Substitutions in a minibinder against a GreA/GreB C-terminal domain protein

The target is a transcription elongation factor GreA/GreB C-terminal domain-containing protein from Actinomycetes.

Target sequence: MSERQTPDADTKRRVVDALTERVREELAATQAKVDSEQAASELDPEDVVRADDQSQADDAGDLKPLLERSASRQQEILDAIEALDFSETDTARPGAVIGFDGDRYVLGVVADAFEVDGITYEGIAPDAPVAAAVDGLSAGDSFPIGTRTVRLDFVI

Starting binder sequence: SLSELEQEILKKIISFYRQRVIGTDLSEEEIKEKFEKFVKSGKRGKLIEVLKAIRDELIEQGVFDPDSKELEEAFEDLQLFILLNQ

Predicted complex (target, then binder):
């Protein structure tokens, strides 16, 4: 019974809101970890001086640079979401919510799986092969994924 | 079988694959099998090597160039996740 008809416009709005809030929460959490690492560094002034001297230091053993790059990627995703056109559409394009193989995706954004009303959604990266394959297609059209031919279940 | 951390890492690898839905013969089930086989080997601290093996497979399948920034960033995030949860 949780299996549903095609999502409607209200559901799409909730999907976009959930996606946006999830990324904002992730960015905030990552930034808080960055800030915690910076604060610990400031309590040990020698670490601050060594950090400056270690501009040549590799990133592998240092948690803060990894966190900073992760936060930067999360901000880029948020910027991409804010730039997308999420208005309703009959054809697949960046900003559409689409379905195939019984799964649901937000086209044009990198996003790990999230749930809205008990249903899982996931992003398709804008440069993914599937994004190019579905571009301009409508519900019922077919497209390739590798050696398979897949049918687009819905677009909204 | 898989620990909670290992299950979460596998989920993230599968999510990365799904976000890229690639035109290769490498399937979600094959990724899961490879991950489970490496973990079953019983070697602690080998999660990074499992990640490298899966990355290498994606490159071999032609999904990503060896120098792909996108692939590097995704696996850097997985490494960060492991470090934060050890």
């Amino acid at each position: 019974m949780s299996e549903r008809q095609t999502p409607d416009a209200d559901t799409k709005r909730r999907v976009v809101d959930a996606l946006t809030e999830r990324v904002r929460e992730e960015l905030a959490a990552t930034q808080a970890k960055v800030d915690s690492e910076q604060a610990a560094s400031e309590l040990d002034p020698e670490d601050v001086v060594r950090a400056d001297d270690q501009s040549q230091a590799d990133d592998a053993g240092d948690l803060k640079p990894l966190l900073e790059r992760s936060a930067s990627r999360q901000q880029e995703i948020l910027d991409a979401i804010e730039a997308l056109d999420f208005s309703e559409t009959d054809t697949a394009r960046p900003g559409a919510v689409i379905g195939f193989d019984g799964d649901r995706y937000v086209l044009g954004v990198v996003a790990d799986a999230f749930e809205v009303d008990g249903i899982t959604y996931e992003g398709i990266a804008p440069d993914a092969p599937v994004a190019a394959a579905v571009d301009g297609l409508s519900a019922g059209d077919s497209f390739p994924i590798g050696t398979r031919t897949v049918r687009l279940d819905f677009v909204i | 079988s898989l620990s909670e951390l290992e299950q979460e890492i596998l989920k993230k690898i599968i999510s990365f694959y799904r976000q890229r839905v690639i035109g290769t013969d490498l399937s979600e089930e094959e990724i899961k099998e490879k991950f489970e086989k490496f973990v079953k080997s019983g070697k602690r601290g080998k999660l990074i090597e499992v990640l490298k093996a899966i990355r290498d497979e994606l490159i071999e399948q032609g999904v990503f160039d060896p120098d792909s920034k996108e692939l590097e960033e995704a696996f850097e995030d997985l490494q960060l996740f492991i470090l934060l949860n050890q």

All structures and binding effects described here are computer predictions, not measurements.

1. Problem: What does Q79Y, in helix 4 of the starting binder, do to binding? Solution: It is predicted to strengthen binding. The glutamine only grazes target A60, whereas the tyrosine rests against target L66. Covering that leucine with a ring probably outweighs the loss of binder R18's links to target D103 and Y105. This variant becomes the incumbent, the best design so far and the base for further substitutions.

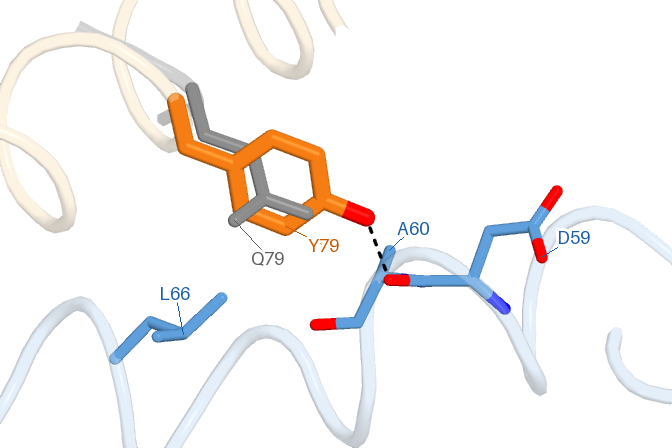
Q79Y beside target D59, A60 and L66, with the old side chain gray, the new one orange and target residues blue. Only one of the repeated predictions is pictured each time, with dashes for its possible hydrogen bonds; some don't hold up in repeat predictions, and the text doesn't count them.

2. Problem: How does E76R, also in helix 4, compare with the incumbent? Solution: The variant is expected to be a much weaker binder and is dropped. The glutamate lies against target L66 and forms salt bridges with target R69 and R73. With arginine, no reliable bound arrangement emerges, plausibly because a positive charge now faces those same arginines.

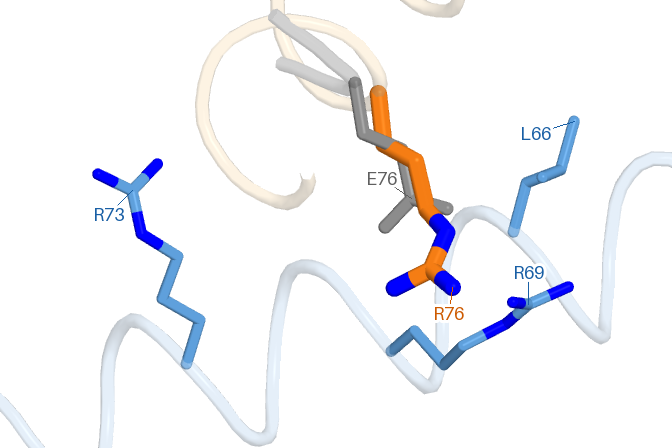
E76R with target L66, R69 and R73.

3. Problem: What follows from Y17K in helix 1? Solution: Binding is predicted to weaken, so Y17 stays. Neither side chain keeps in touch with the target, suggesting an indirect effect. Binder K12 gains a salt bridge to target D112, binder R20 moves from target A125 to V110, and binder I22 loses its backbone hydrogen bond to target V130.

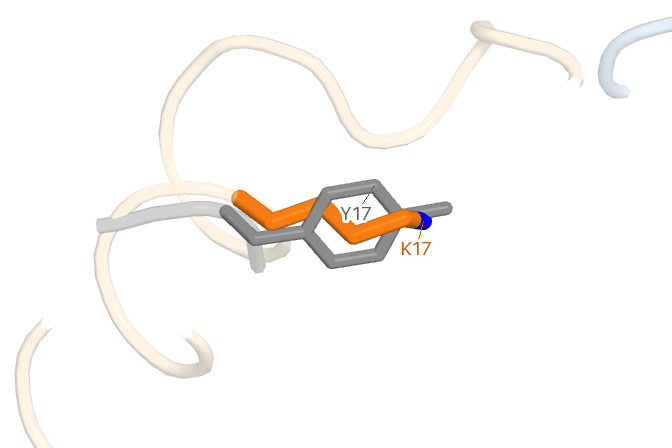
Y17K, with no target residue close enough to draw.

4. Problem: Does T24G, in the loop after helix 1, change binding? Solution: Predicted binding is about the same, and the incumbent stands. Glycine gives up the threonine's contact with target P129, and the backbone bond from binder I22 to target V130 goes too. Gains may compensate: binder R18 pairs with target D103, while binder Q19 and I22 reach target E122 and I124, respectively.

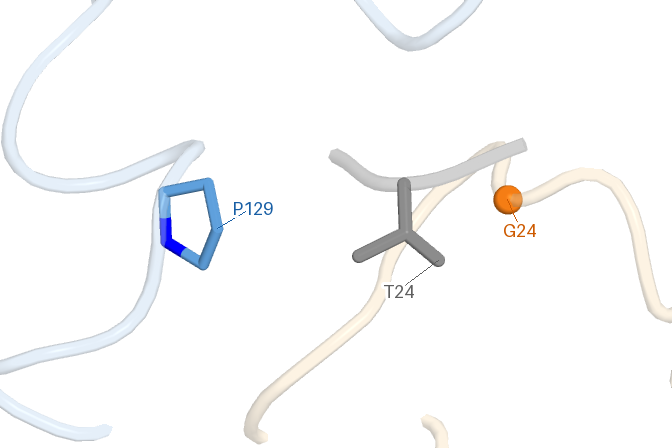
T24G next to target P129.

5. Problem: What is the effect of I22P+D25F+D77L, spanning that loop and helix 4? Solution: The combination is predicted to weaken binding greatly and is discarded. In the incumbent, I22 nestles among target F100, Y105, V130 and I145, and D25 brushes target G146 and T147. Binder D77 hydrogen-bonds to target S70 and pairs with target R73, which leucine cannot do. That loss is a plausible cause, but the variant has no dependable pose and no substitution is isolated.

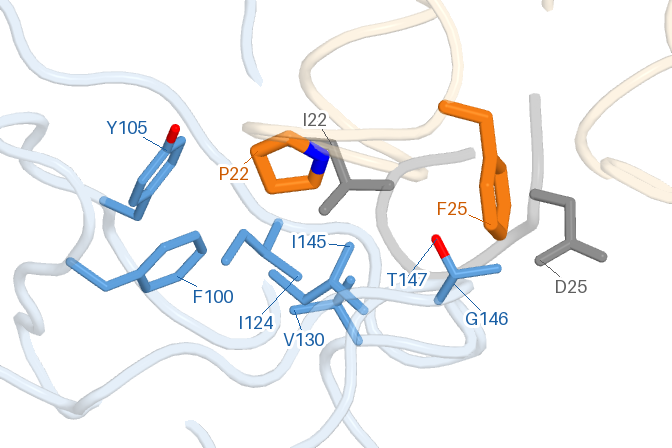
I22P+D25F near target F100, Y105, V130, I145, G146 and T147.

6. Problem: How does R18E+I22T+E76R, in helix 1, the loop and helix 4, fare? Solution: A much weaker binder is expected, and the incumbent remains. The model cannot place this variant with confidence. R18E puts an acid where arginine paired with target E122, and I22T brings a smaller, polar group to a hydrophobic patch. E76R was very damaging alone, so the other substitutions' shares are unknown.

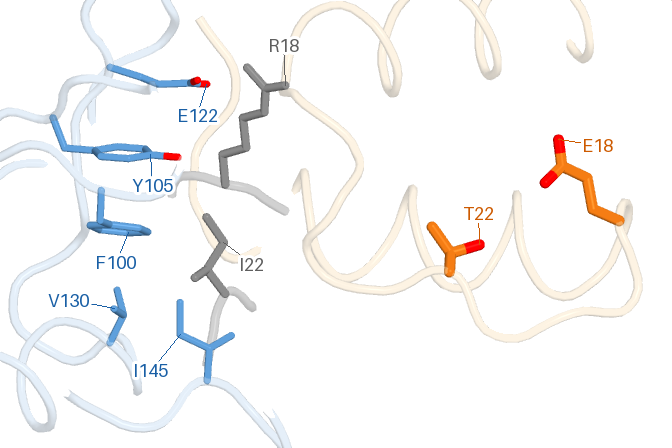
R18E+I22T laid onto the earlier design's pose, with target F100, Y105, E122, V130 and I145.

7. Problem: What happens with G23H+Y79I, in the loop and helix 4? Solution: The pair is predicted to weaken binding and is not kept. The glycine skims target P129, V130, I145 and G146, but histidine finds no lasting partner. Isoleucine meets target A60 in place of L66, and binder I22 loses its backbone bond to target V130. Either substitution could be responsible, and new polar contacts from binder K12 and R18 apparently fail to compensate.

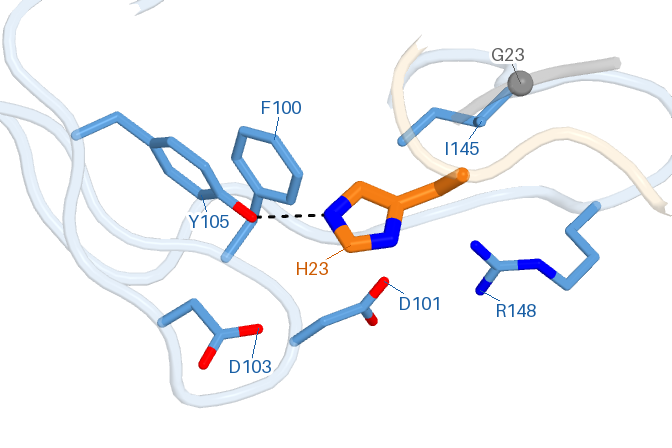
G23H with the old binder laid onto the new pose, near target F100, Y105, I145 and R148.

8. Problem: Is binding altered by I22L in the loop together with D77Y+L80W in helix 4? Solution: Yes, it is predicted to weaken sharply, leaving the incumbent in place. Leucine keeps most of I22's contacts, missing target Y105. Binder Y77 trades target S70 and R73 for K33 and L67, while binder W80 leaves target L66 and L67 for A57, D62 and L63. The binder shifts, separating its E73 and E76 from target R73 and its Y79 from target L66. The large rings may be displacing helix 4.

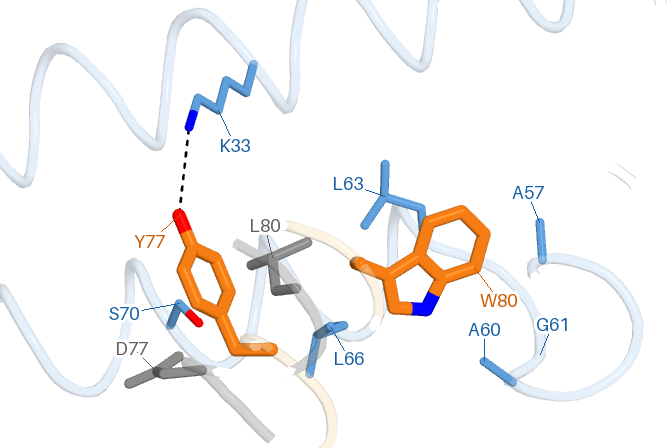
D77Y+L80W among target K33, A57, L63, L66 and S70.

9. Problem: What does S15I do in helix 1? Solution: It is expected to make a far weaker binder, so serine stays. The serine hydrogen-bonds to target D112 and E122, whereas isoleucine merely leans on D112. Binder Q19 also loses its bond to target D112, and binder I22 its backbone bond to target V130. A hydrophobic group probably leaves these acids short of partners.

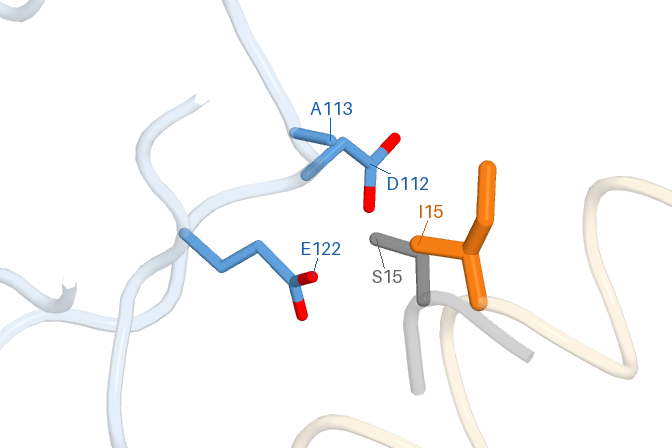
S15I with target D112, A113 and E122.

10. Problem: How does helix 1 respond to S15R+R18Y+Q19I? Solution: Predicted binding weakens severely, and the variant is set aside. No trustworthy pose is found. The substitutions remove the serine hydroxyl serving target D112 and E122, the arginine paired with target E122, and the glutamine amide bonded to target D112 and the A111 backbone. Disrupting this polar network is a likely cause, though individual effects cannot be separated.

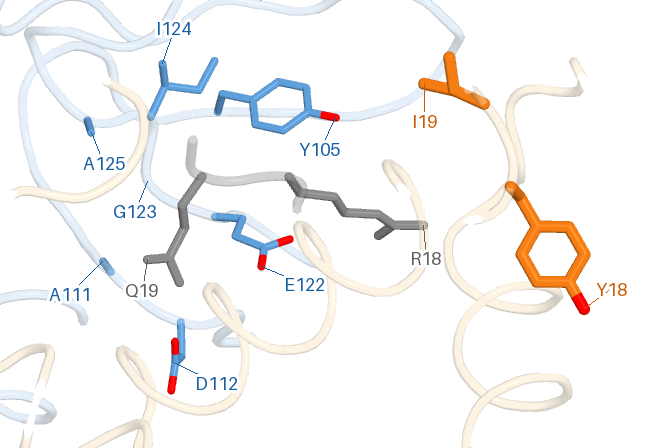
R18Y+Q19I laid onto the earlier design's pose, with target Y105, A111, D112, E122 and A125.

11. Problem: What comes of E73F in helix 4? Solution: This substitution is predicted to weaken binding greatly and is dropped. Both side chains lie against target R73, and binder R18 and Q19 even gain contacts, so the contacts do not explain the result. Removing a negative charge beside the target's arginine may be the cost.

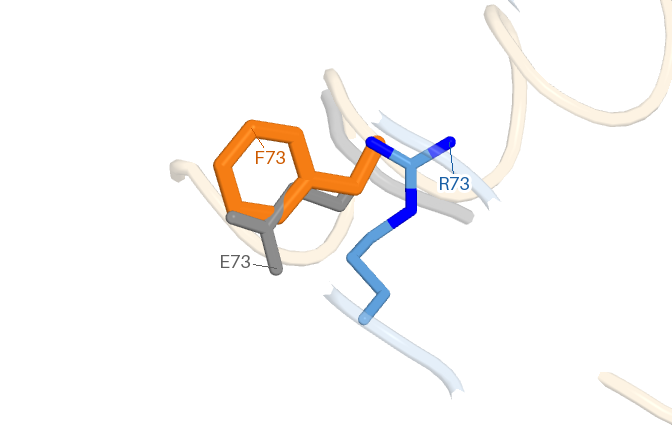
E73F beside target R73.

12. Problem: How does E73N+Y79L, both in helix 4, compare? Solution: The variant is expected to be a weaker binder, and the incumbent holds. Asparagine still touches target R73 but is uncharged, and leucine fails to keep the tyrosine's contact with target L66. Either could matter. Elsewhere, binder R18 gains a salt bridge to target D103 and binder R20 leaves target A125.

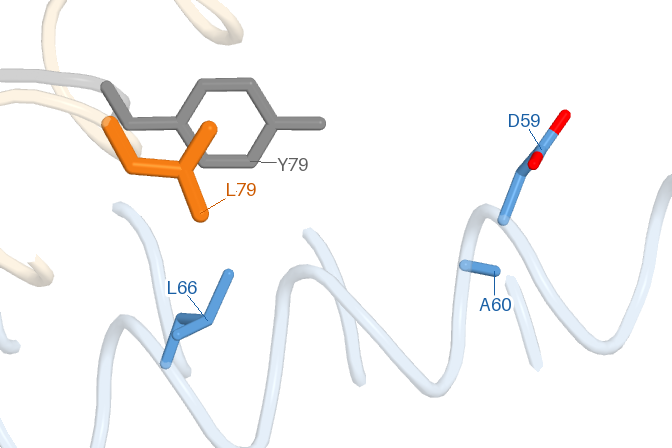
Y79L near target D59, A60 and L66.

13. Problem: What is the result of D25G+E73V, in the loop and helix 4? Solution: A large weakening of binding is predicted, so neither is kept. Glycine loses the aspartate's faint contact with target G146 and T147, and valine meets target R73 without a charge. Binder R20 leaves target A125, and binder I22 loses its backbone bond to target V130. The result fits a preference for an acid at binder position 73, though a more flexible loop could contribute.

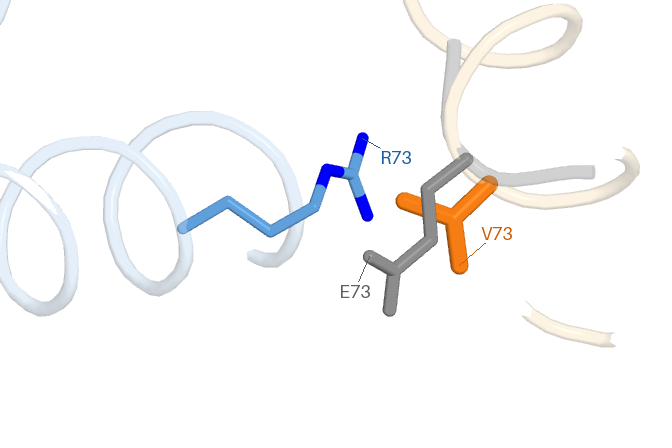
E73V beside target R73.

14. Problem: What does L80Y do in helix 4? Solution: The variant is expected to be a far weaker binder, and L80 is retained. Leucine fits against target L66 and L67, whereas the tyrosine variant yields no convincing complex. As tryptophan here also belonged to a much weaker variant, the site may lack room for a large ring.

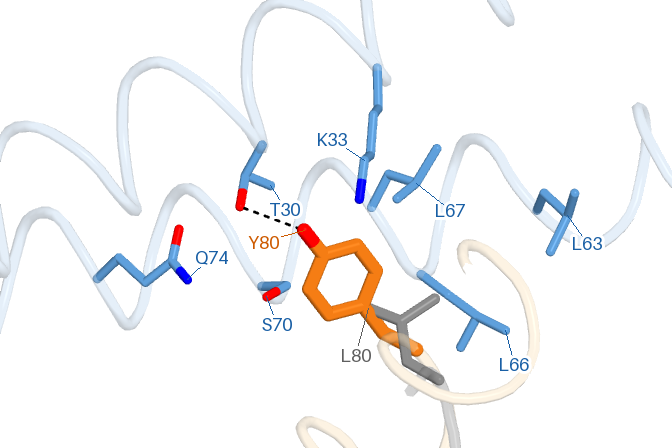
L80Y among target K33, L63, L66, L67 and S70.

15. Problem: How does R18K+Q19V+Y79P, across helices 1 and 4, affect binding? Solution: It is predicted to weaken binding drastically, and the incumbent stays. The variant's placement is uncertain. Lysine preserves the charge facing target E122, but valine lacks the amide that bonds to target A111 and D112. Proline removes the ring on target L66 and may distort helix 4. Any of these could contribute.

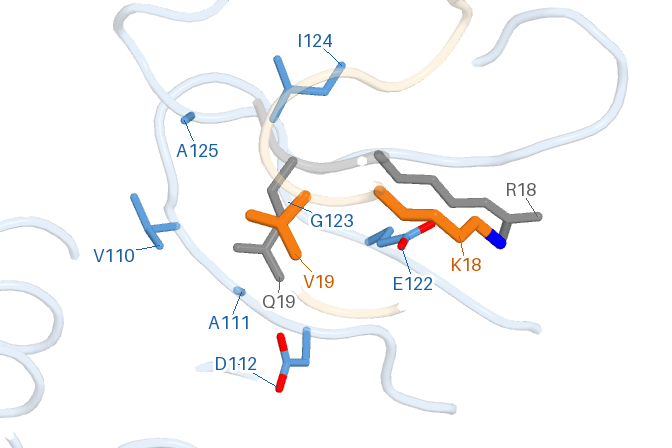
R18K+Q19V near target A111, D112, E122 and A125.

16. Problem: What is the outcome of R18Y+E73F, in helices 1 and 4? Solution: Much weaker binding is expected, and the pair is discarded. Rings replace the charged side chains facing target E122 and R73, and no reliable pose results. Since E73F alone was very damaging, this says little about R18Y itself.

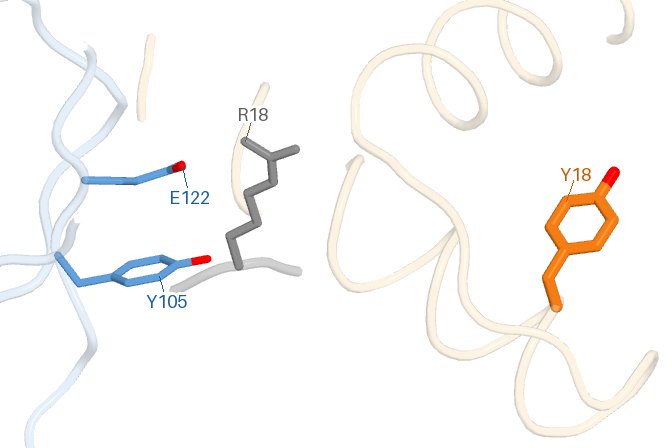
R18Y laid onto the earlier design's pose, with target Y105 and E122.

17. Problem: What happens with V21Y+I22P+E73D, in the loop and helix 4? Solution: The set is predicted to strengthen binding and becomes the incumbent. Binder Y21 rests on target P129, where valine had no stable contact. Proline keeps target F100, Y105 and V130 and adds I124, giving up I145 and the backbone bond to V130. Aspartate forms a salt bridge with target R73 that the longer glutamate did not. Binder R18 regains target D103 and Y105, and binder R20 reaches target A128, though binder S15 lets go of target E122. No substitution can take sole credit, but proline, also present in variant 5, is evidently acceptable in this company.

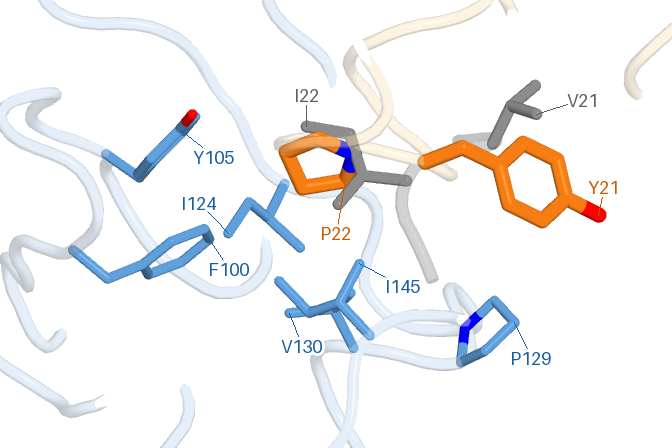
V21Y+I22P with target F100, Y105, I124, P129, V130 and I145.

18. Problem: How does T24F+E57Y, in the loop and helix 3, compare with the incumbent? Solution: The variant is expected to be a stronger binder, and both substitutions are kept. Threonine only brushes target I145, while phenylalanine lies against I145 and G146. Neighboring binder D25 now touches target G146 and hydrogen-bonds to the side chain and backbone of target T147. Binder position 57 has no lasting target contact before or after, so better seating of the loop is the likelier explanation, although T24F is not tested alone.

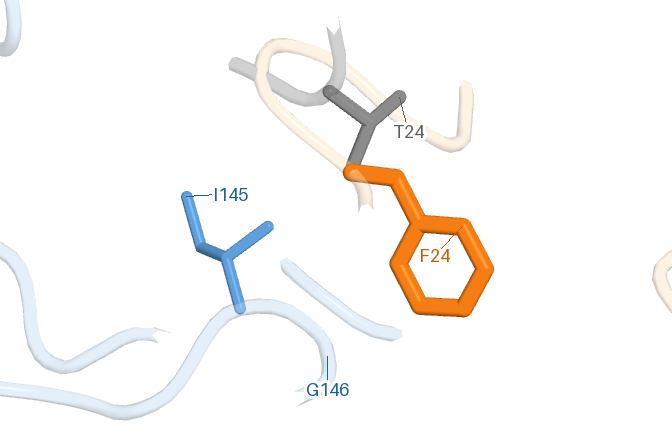
T24F beside target I145 and G146.

The best design overall is variant 18, carrying V21Y+I22P+T24F+E57Y+E73D+Q79Y. It is predicted to bind far more strongly than the starting design, with a confidently modelled interface.

Final binder sequence: SLSELEQEILKKIISFYRQRYPGFDLSEEEIKEKFEKFVKSGKRGKLIEVLKAIRDYLIEQGVFDPDSKELEDAFEDLYLFILLNQ

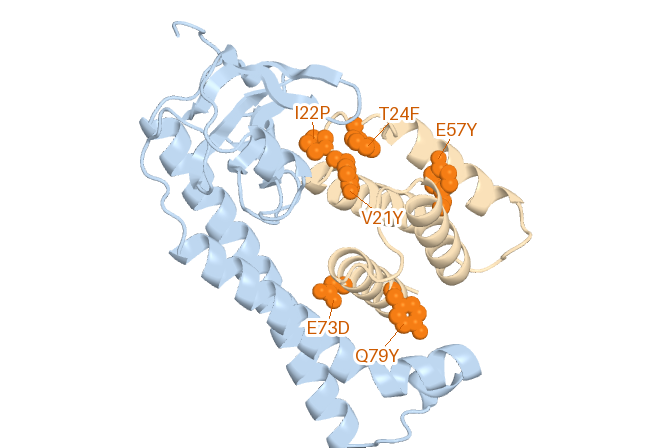
The whole final complex, with the target pale blue, the binder pale orange and side chains that differ from the start as orange spheres.

Against this target, the predictions favor polar side chains on binder helix 1: a serine at 15 and a glutamine at 19 to hydrogen-bond with target D112, and an arginine at 18 for target D103, Y105 and E122. Binder R20 adds a salt bridge to target D127.

In the following loop, they favor hydrophobic cover, with binder Y21 on target P129, binder P22 on target F100, Y105 and V130, and binder F24 on target I145. Binder G23 and D25 supply hydrogen bonds to target R148 and T147, respectively. Support for these choices comes from combined substitutions.

On helix 4, they favor acids at 73, 76 and 77 facing target R69, S70 and R73, a tyrosine at 79 on target L66, and a leucine at 80 on target L66 and L67. Binder L83 and L84 extend this surface to target L63 and K33.

The clearest things to avoid, each predicted to be very costly alone, are isoleucine at binder position 15, phenylalanine at 73, arginine at 76 and tyrosine at 80. Lysine at 17 also weakens predicted binding, even though that position makes no lasting contact with the target.